Biochemist: The target is a calcineurin-like phosphoesterase domain-containing protein from Prolixibacteraceae, possibly just one domain of it. The binder is a nanobody.

Target sequence: MTVTFDTYREQQLNWLKQEVNSEEFRCAAAKIVVIHMPIIKDKNNWYGMAQLAQHYGPVLHNAGIDLMICRHMHNNLWIGTEKSGFNYPVIVCSNEDFMEVKLDSRRLNFKIRGKESQLVYYQSMVLE

Starting nanobody: QVKLEESGGGLVQAGGSLRLSCAASGREFDLENMGWFRQTPGKERELVAAIEVTDGTGHYADSVKGRFTISRDNAKSTVYLQMNSLKPEDTAVYYCAARESFGFYGYWGPGTQVTVSS

Predicted complex (target, then binder):
């Protein structure tokens, strides 16, 4: 049986809509999404990213996620809510690095470490 | 355009102290985070200490915690790294670096050599 690209994307979107409406999600202390590509509003988005922003972005925005984490070929970087086009920030971890996330009280702390466990990037954010 | 200039490096005996300074000039009001990296030959750069520009909170690598203190002079757009109880392992080129609220560490100083002799 062969499943087309559009079929896979529709199934993923339906799963996401169900997940963000679950009691476990709504009651979570922090709502974090991990995905390969950032879902942001950027006029320079290639077609696939533009489709993600059009269809998935509003679902995540309305669900009130706190943060999106992506792994990408780019350097480590932070895209705040003023730049993401949605109500959530995005942190991008380089493909060569590892990210540790700690929640202390209402503060998320992100440490990105290289292959030798050396710290290479730090970011924090306050949860509401 | 942001310019970063380090000073305060040099030769020091083990157990001694040094204070590094990083002066930022130009468009520094957009900076979110400033920090100090170090690099020894054959190794990748390591973020040693970082300071949040807005509230002055400092963060440190485990290897220097308790010995190094990062601070900022609000009046001068200068960031300091106070390095106490120095060890030969702290020998490295130290770079001041900065990033905006939207990005990676894209602003770098030329680096200053710190050498700790036994």
């Amino acid at each position: 049986m062969t499943v087309t690209f559009d079929t896979y994307r529709e199934q993923q979107l339906n799963w996401l809509k169900q997940e963000v409406n679950s009691e476990e999600f709504r009651c979570a202390a922090a709502k974090i999404v991990v995905i390969h590509m950032p879902i942001i509003k950027d006029k320079n988005n290639w077609y696939g990213m533009a489709q993600l922003a059009q269809h998935y972005g509003p679902v995540l925005h309305n669900a009130g996620i706190d943060l999106m984490i992506c792994r990408h070929m780019h350097n480590n970087l932070w895209i705040g809510t003023e730049k993401s086009g949605f109500n959530y920030p995005v942190i991008v971890c380089s493909n060569e690095d590892f990210m540790e996330v700690k929640l202390d009280s209402r503060r998320l702390n992100f440490k990105i470490r290289g292959k030798e466990s050396q710290l290479v990037y730090y970011q924090s954010m306050v949860l509401e | 355009q942001v310019k970063l200039e380090e000073s305060g490096g040099g030769l020091v005996q083990a157990g001694g102290s040094l204070r590094l300074s990083c002066a930022a000039s130009g468009r520094e009001f957009d900076l979110e985070n400033m920090g100090w990296f170090r690099q020894t030959p054959g190794k990748e750069r390591e973020l040693v200490a970082a300071i949040e520009v807005t509230d002055g909170t400092g963060h440190y690598a485990d290897s220097v915690k308790g010995r190094f203190t990062i601070s900022r002079d609000n009046a001068k757009s200068t960031v300091y790294l106070q390095m106490n109880s120095l060890k030969p392992e702290d020998t490295a080129v130290y770079y001041c670096a900065a990033r905006e609220s939207f990005g990676f560490y894209g602003y770098w100083g030329p680096g200053t050599q710190v050498t700790v002799s036994s």

Where does it sit?

Structural biologist: Mostly against the target's strands around W78 and Y121, near a helical stretch bearing E82 and K83. Numbering is sequential along each chain, with no antibody scheme. All structures here are models, and every effect on binding is a prediction drawn from them.

Biochemist: With that nanobody as the baseline, what about R99->S with G103->S, both in CDR3?

Structural biologist: R99 lies against the target's Y121 and hydrogen-bonds to Y121, Q123 and the Y122 backbone. G103 uses its backbone to bond with the target's Y121 and W78 backbone. The variant ranks worse, with no reliable placement on the target. Serine probably lacks arginine's reach and may crowd the glycine's spot, but the effects can't be separated.

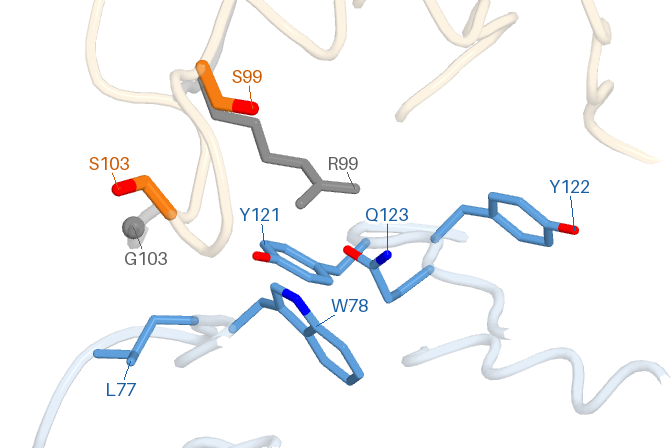
R99->S and G103->S overlaid on the baseline pose near target W78 and Y121, with old side chains gray, new ones orange and target residues blue. Dashes in these pictures mark polar contacts in a single prediction; the description keeps to bonds found in a majority of the models.

Biochemist: And E52->T with R99->G?

Structural biologist: E52, in CDR2, only grazes the target's Y122 and S124, while R99 holds those hydrogen bonds around Y121. This pair is predicted to bind worse, and its position is uncertain. Removing the side chain at 99 is my suspect, though threonine may contribute.

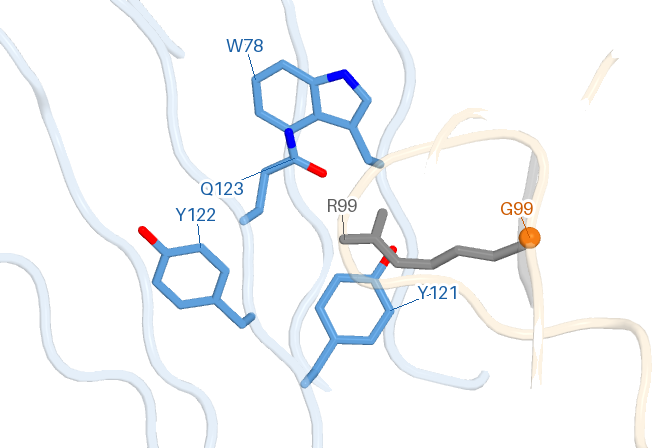
R99->G overlaid on the baseline pose beside target Y121, Y122 and Q123.

Biochemist: What does S101->W do?

Structural biologist: S101, in CDR3, hydrogen-bonds to the target's E82. Tryptophan underperforms in silico, leaving no trustworthy pose. A bulky ring presumably fits poorly where a small hydroxyl meets the carboxylate.

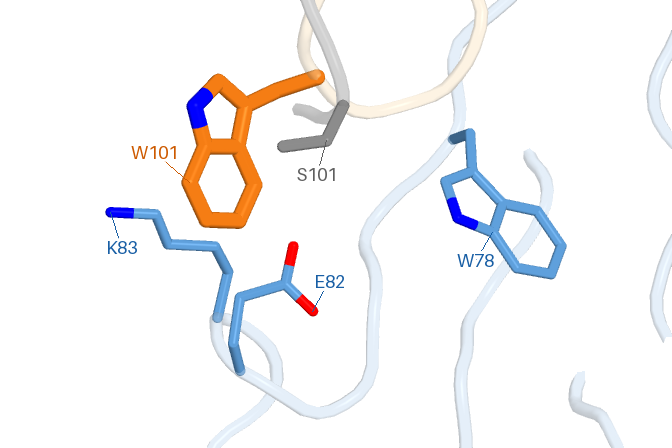
S101->W overlaid on the baseline pose near target E82 and K83.

Biochemist: How about R99->Q alone?

Structural biologist: It replaces the arginine that spans the target's Y121 to Q123. By the model, the variant is less likely to bind, and its docking is unresolved. Glutamine can hydrogen-bond too, so polarity alone seems insufficient.

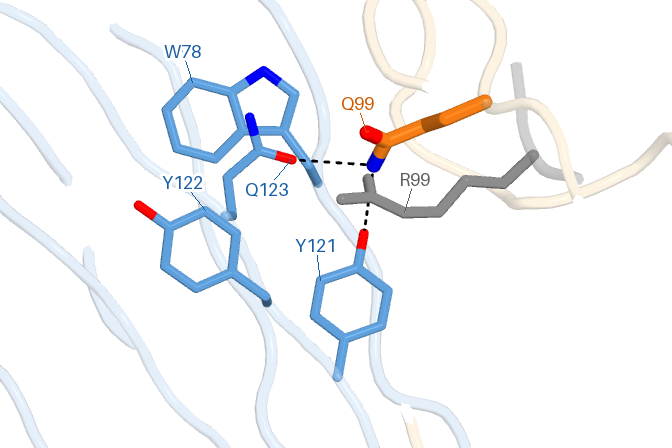
R99->Q beside target Y121, Y122 and Q123.

Biochemist: Suppose R99->S comes with F104->H?

Structural biologist: Alongside R99's contacts around Y121, that changes a CDR3 phenylalanine resting on the target's N75. It ranks worse. Without a dependable pose, I can't say what histidine adds to the likely cost of serine.

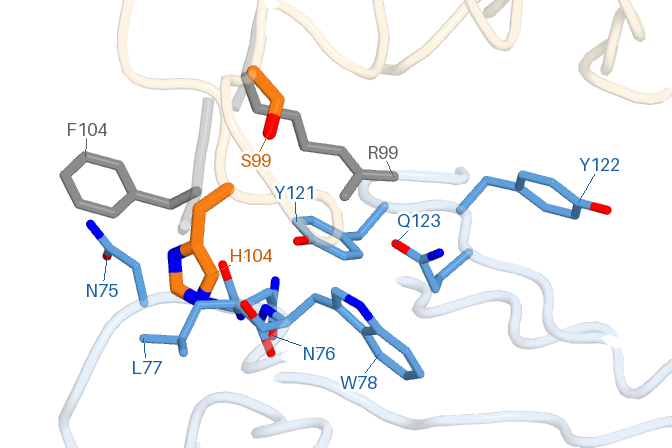
R99->S and F104->H overlaid on the baseline pose near target N75 and Y121.

Biochemist: What about E52->R with G103->P?

Structural biologist: E52 has only its glancing contacts, whereas G103 pairs with the target's W78 backbone. Predicted binding is worse, with no settled arrangement. Proline has no amide hydrogen and restricts the backbone, which could spoil that pairing, but the charge reversal may matter too.

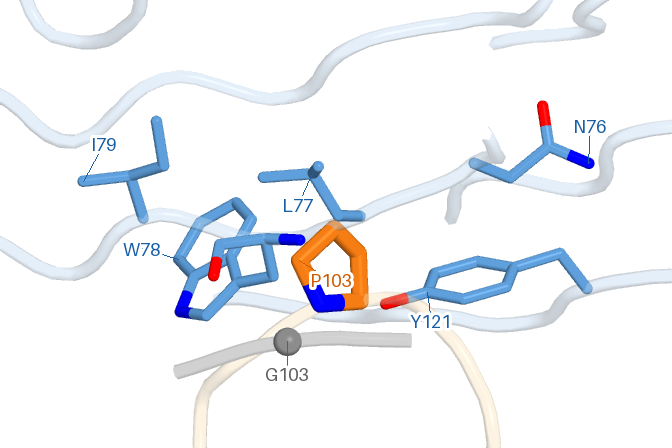
G103->P overlaid on the baseline pose near target L77, W78 and Y121.

Biochemist: And G103->D by itself?

Structural biologist: This is the same glycine, bonded to the target's W78 and Y121. Aspartate underperforms in silico and yields no credible pose. I infer that so close an approach leaves little room for a side chain, especially a charged one.

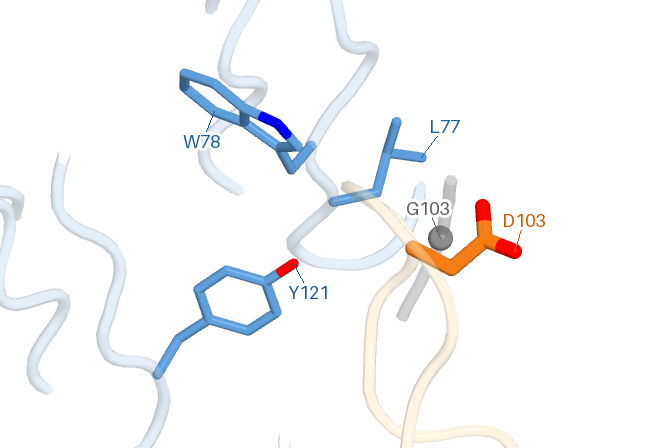
G103->D overlaid on the baseline pose near target L77, W78 and Y121.

Biochemist: How does F102->L with Y105->F fare?

Structural biologist: Both are in CDR3. F102 nestles against the target's I79 and K83, and Y105 against Y121. The variant is predicted to bind worse. Its placement is unclear, so I can only suggest that leucine covers less surface or that the tyrosine hydroxyl is missed.

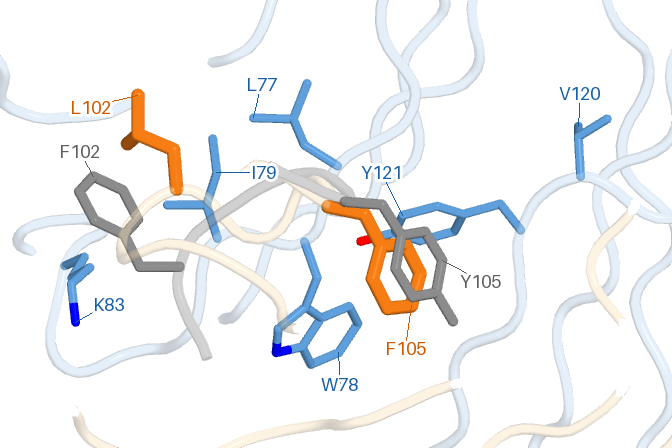
F102->L and Y105->F near target I79, K83 and Y121.

Biochemist: Then Y105->F alone?

Structural biologist: That removes just the hydroxyl from the ring touching the target's Y121. It ranks worse, again without a firm pose. The contacts don't explain this, since no hydrogen bond from Y105 to the target is evident.

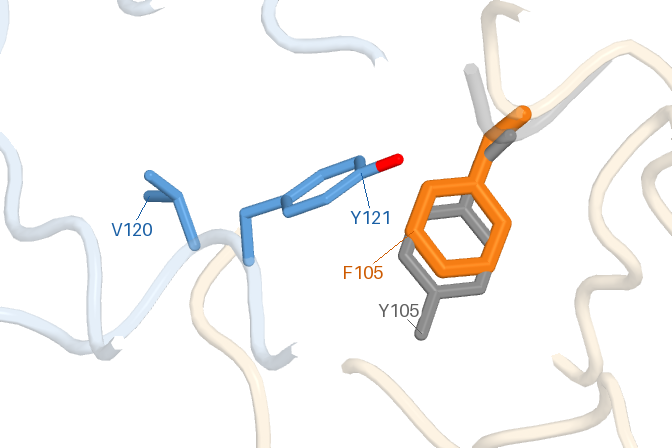
Y105->F overlaid on the baseline pose beside target V120 and Y121.

Biochemist: What happens with T57->Y?

Structural biologist: T57, in CDR2, has no persistent contact with the target. The variant outperforms in silico and becomes the baseline. Y57 lies against the target's R107 and Y122 and hydrogen-bonds to N109. The binder's L47 and A50 now touch Y122 and its E52 forms a salt bridge with R107, although H59 loses its hydrogen bond to Y122. Tyrosine probably bridges a gap threonine couldn't, and aromatic faces suit arginine.

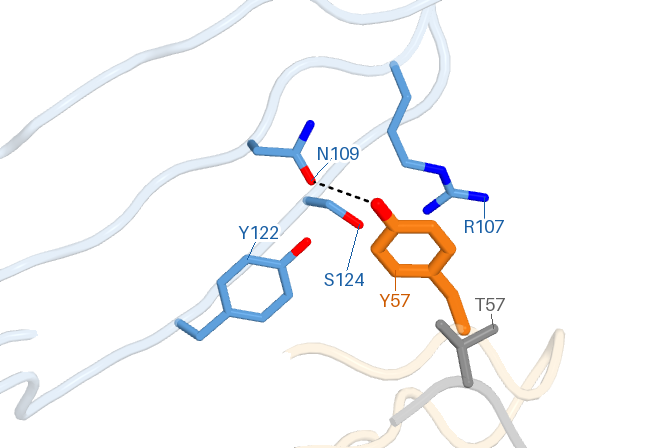
T57->Y near target R107, N109 and Y122.

Biochemist: With Y57 in place, what about Y105->E?

Structural biologist: Y105 still leans on the target's Y121. The model makes this variant far less likely to bind and can't place it reliably. A carboxylate is presumably a poor substitute for ring-to-ring contact.

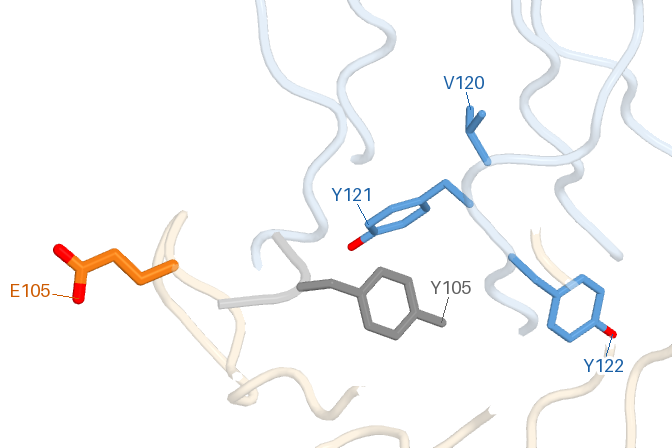
Y105->E overlaid on the baseline pose near target V120, Y121 and Y122.

Biochemist: And R99->H with F104->M?

Structural biologist: R99 has its bonds to the target's Y121, Y122 and Q123, and F104 sits on N75. This variant ranks far better, so both mutations join Y57 in the baseline. H99 contacts the target's W78 and Y121 and hydrogen-bonds to Y121, while M104 fits against N76, L77 and Y121.

Elsewhere, the binder's E32 and N33 gain hydrogen bonds to W78 and Q123, respectively, and H59 gains contact with Q123 but leaves K111. Its A50 and Y57 come off Y122. A compact polar ring may suit the two aromatics, and flexible methionine may mold to the surface, but neither mutation can be credited alone.

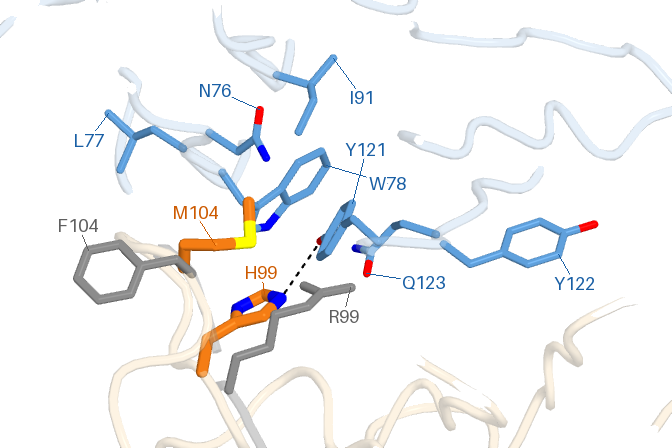
R99->H and F104->M near target N76, L77, W78 and Y121.

Biochemist: From there, S101->Y with F102->D?

Structural biologist: S101 now pairs backbones with the target's G80, hydrogen-bonds to E82 and touches K83. F102 covers L77, I79 and K83. The variant is predicted to bind far worse, with no convincing pose. Tyrosine may be too bulky, as tryptophan seemed to be, and aspartate puts charge on a largely greasy patch.

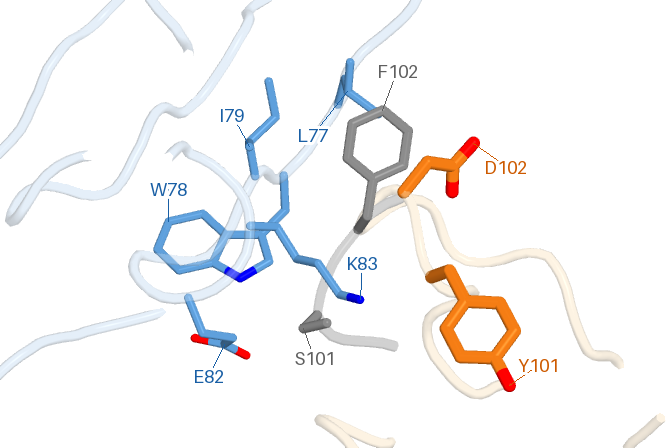
S101->Y and F102->D overlaid on the baseline pose near target L77, I79, E82 and K83.

Biochemist: What does H99->E do?

Structural biologist: H99 touches the target's W78 and Y121 and hydrogen-bonds to the latter. Glutamate underperforms by a wide margin in silico, and its docking is uncertain. Those aromatic faces probably prefer a flat, neutral or positive group to an anion.

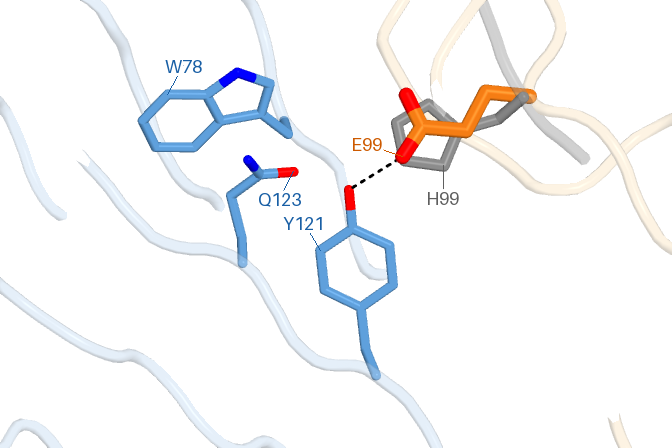
H99->E near target W78, Y121 and Q123.

Biochemist: And H99->M with G103->S?

Structural biologist: H99 has those same ring contacts, and G103 pairs with the target's W78 backbone. The variant ranks far worse. M99 retains only contact with Y121, and S103 just brushes W78 and Y121 without the backbone bond. The binder's E32 and N33 lose their hydrogen bonds, and E52 no longer rests against the target's S124. Either mutation could be unseating the loop.

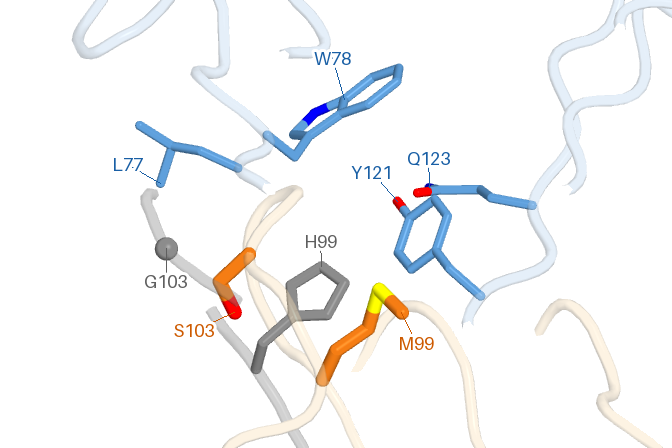
H99->M and G103->S near target L77, W78 and Y121.

Biochemist: So which design comes out best?

Structural biologist: The one carrying T57->Y, R99->H and F104->M. It ranks far better than the start, and its interface is predicted with confidence.

Final nanobody: QVKLEESGGGLVQAGGSLRLSCAASGREFDLENMGWFRQTPGKERELVAAIEVTDGYGHYADSVKGRFTISRDNAKSTVYLQMNSLKPEDTAVYYCAAHESFGMYGYWGPGTQVTVSS

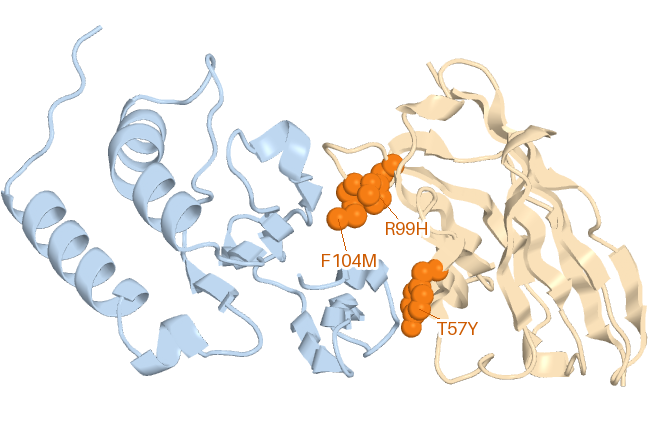
The whole final complex, with the target pale blue, the binder pale orange and side chains that differ from the start as orange spheres.

Biochemist: What does this target want from a binder?

Structural biologist: The predictions favor a CDR3 fitted closely around the target's W78 and Y121. In the binder, that means histidine at 99 together with methionine at 104, a small serine at 101 for E82, phenylalanine at 102 over L77 and I79, glycine at 103 for backbone pairing, and tyrosine at 105.

They also favor tyrosine at 57 against the target's R107, which forms salt bridges with the binder's E52 and D55. The framework contributes too, though no variant probes it: L47 pairs backbones with the target's L119, and D62 meets R113.

By the model, avoid bulk at 101, replacing the glycine at 103, and acids at 99, 105 and probably 102. Even phenylalanine is disfavored at 105, and at 99 a side chain seems to need both a flat face and hydrogen-bonding ability.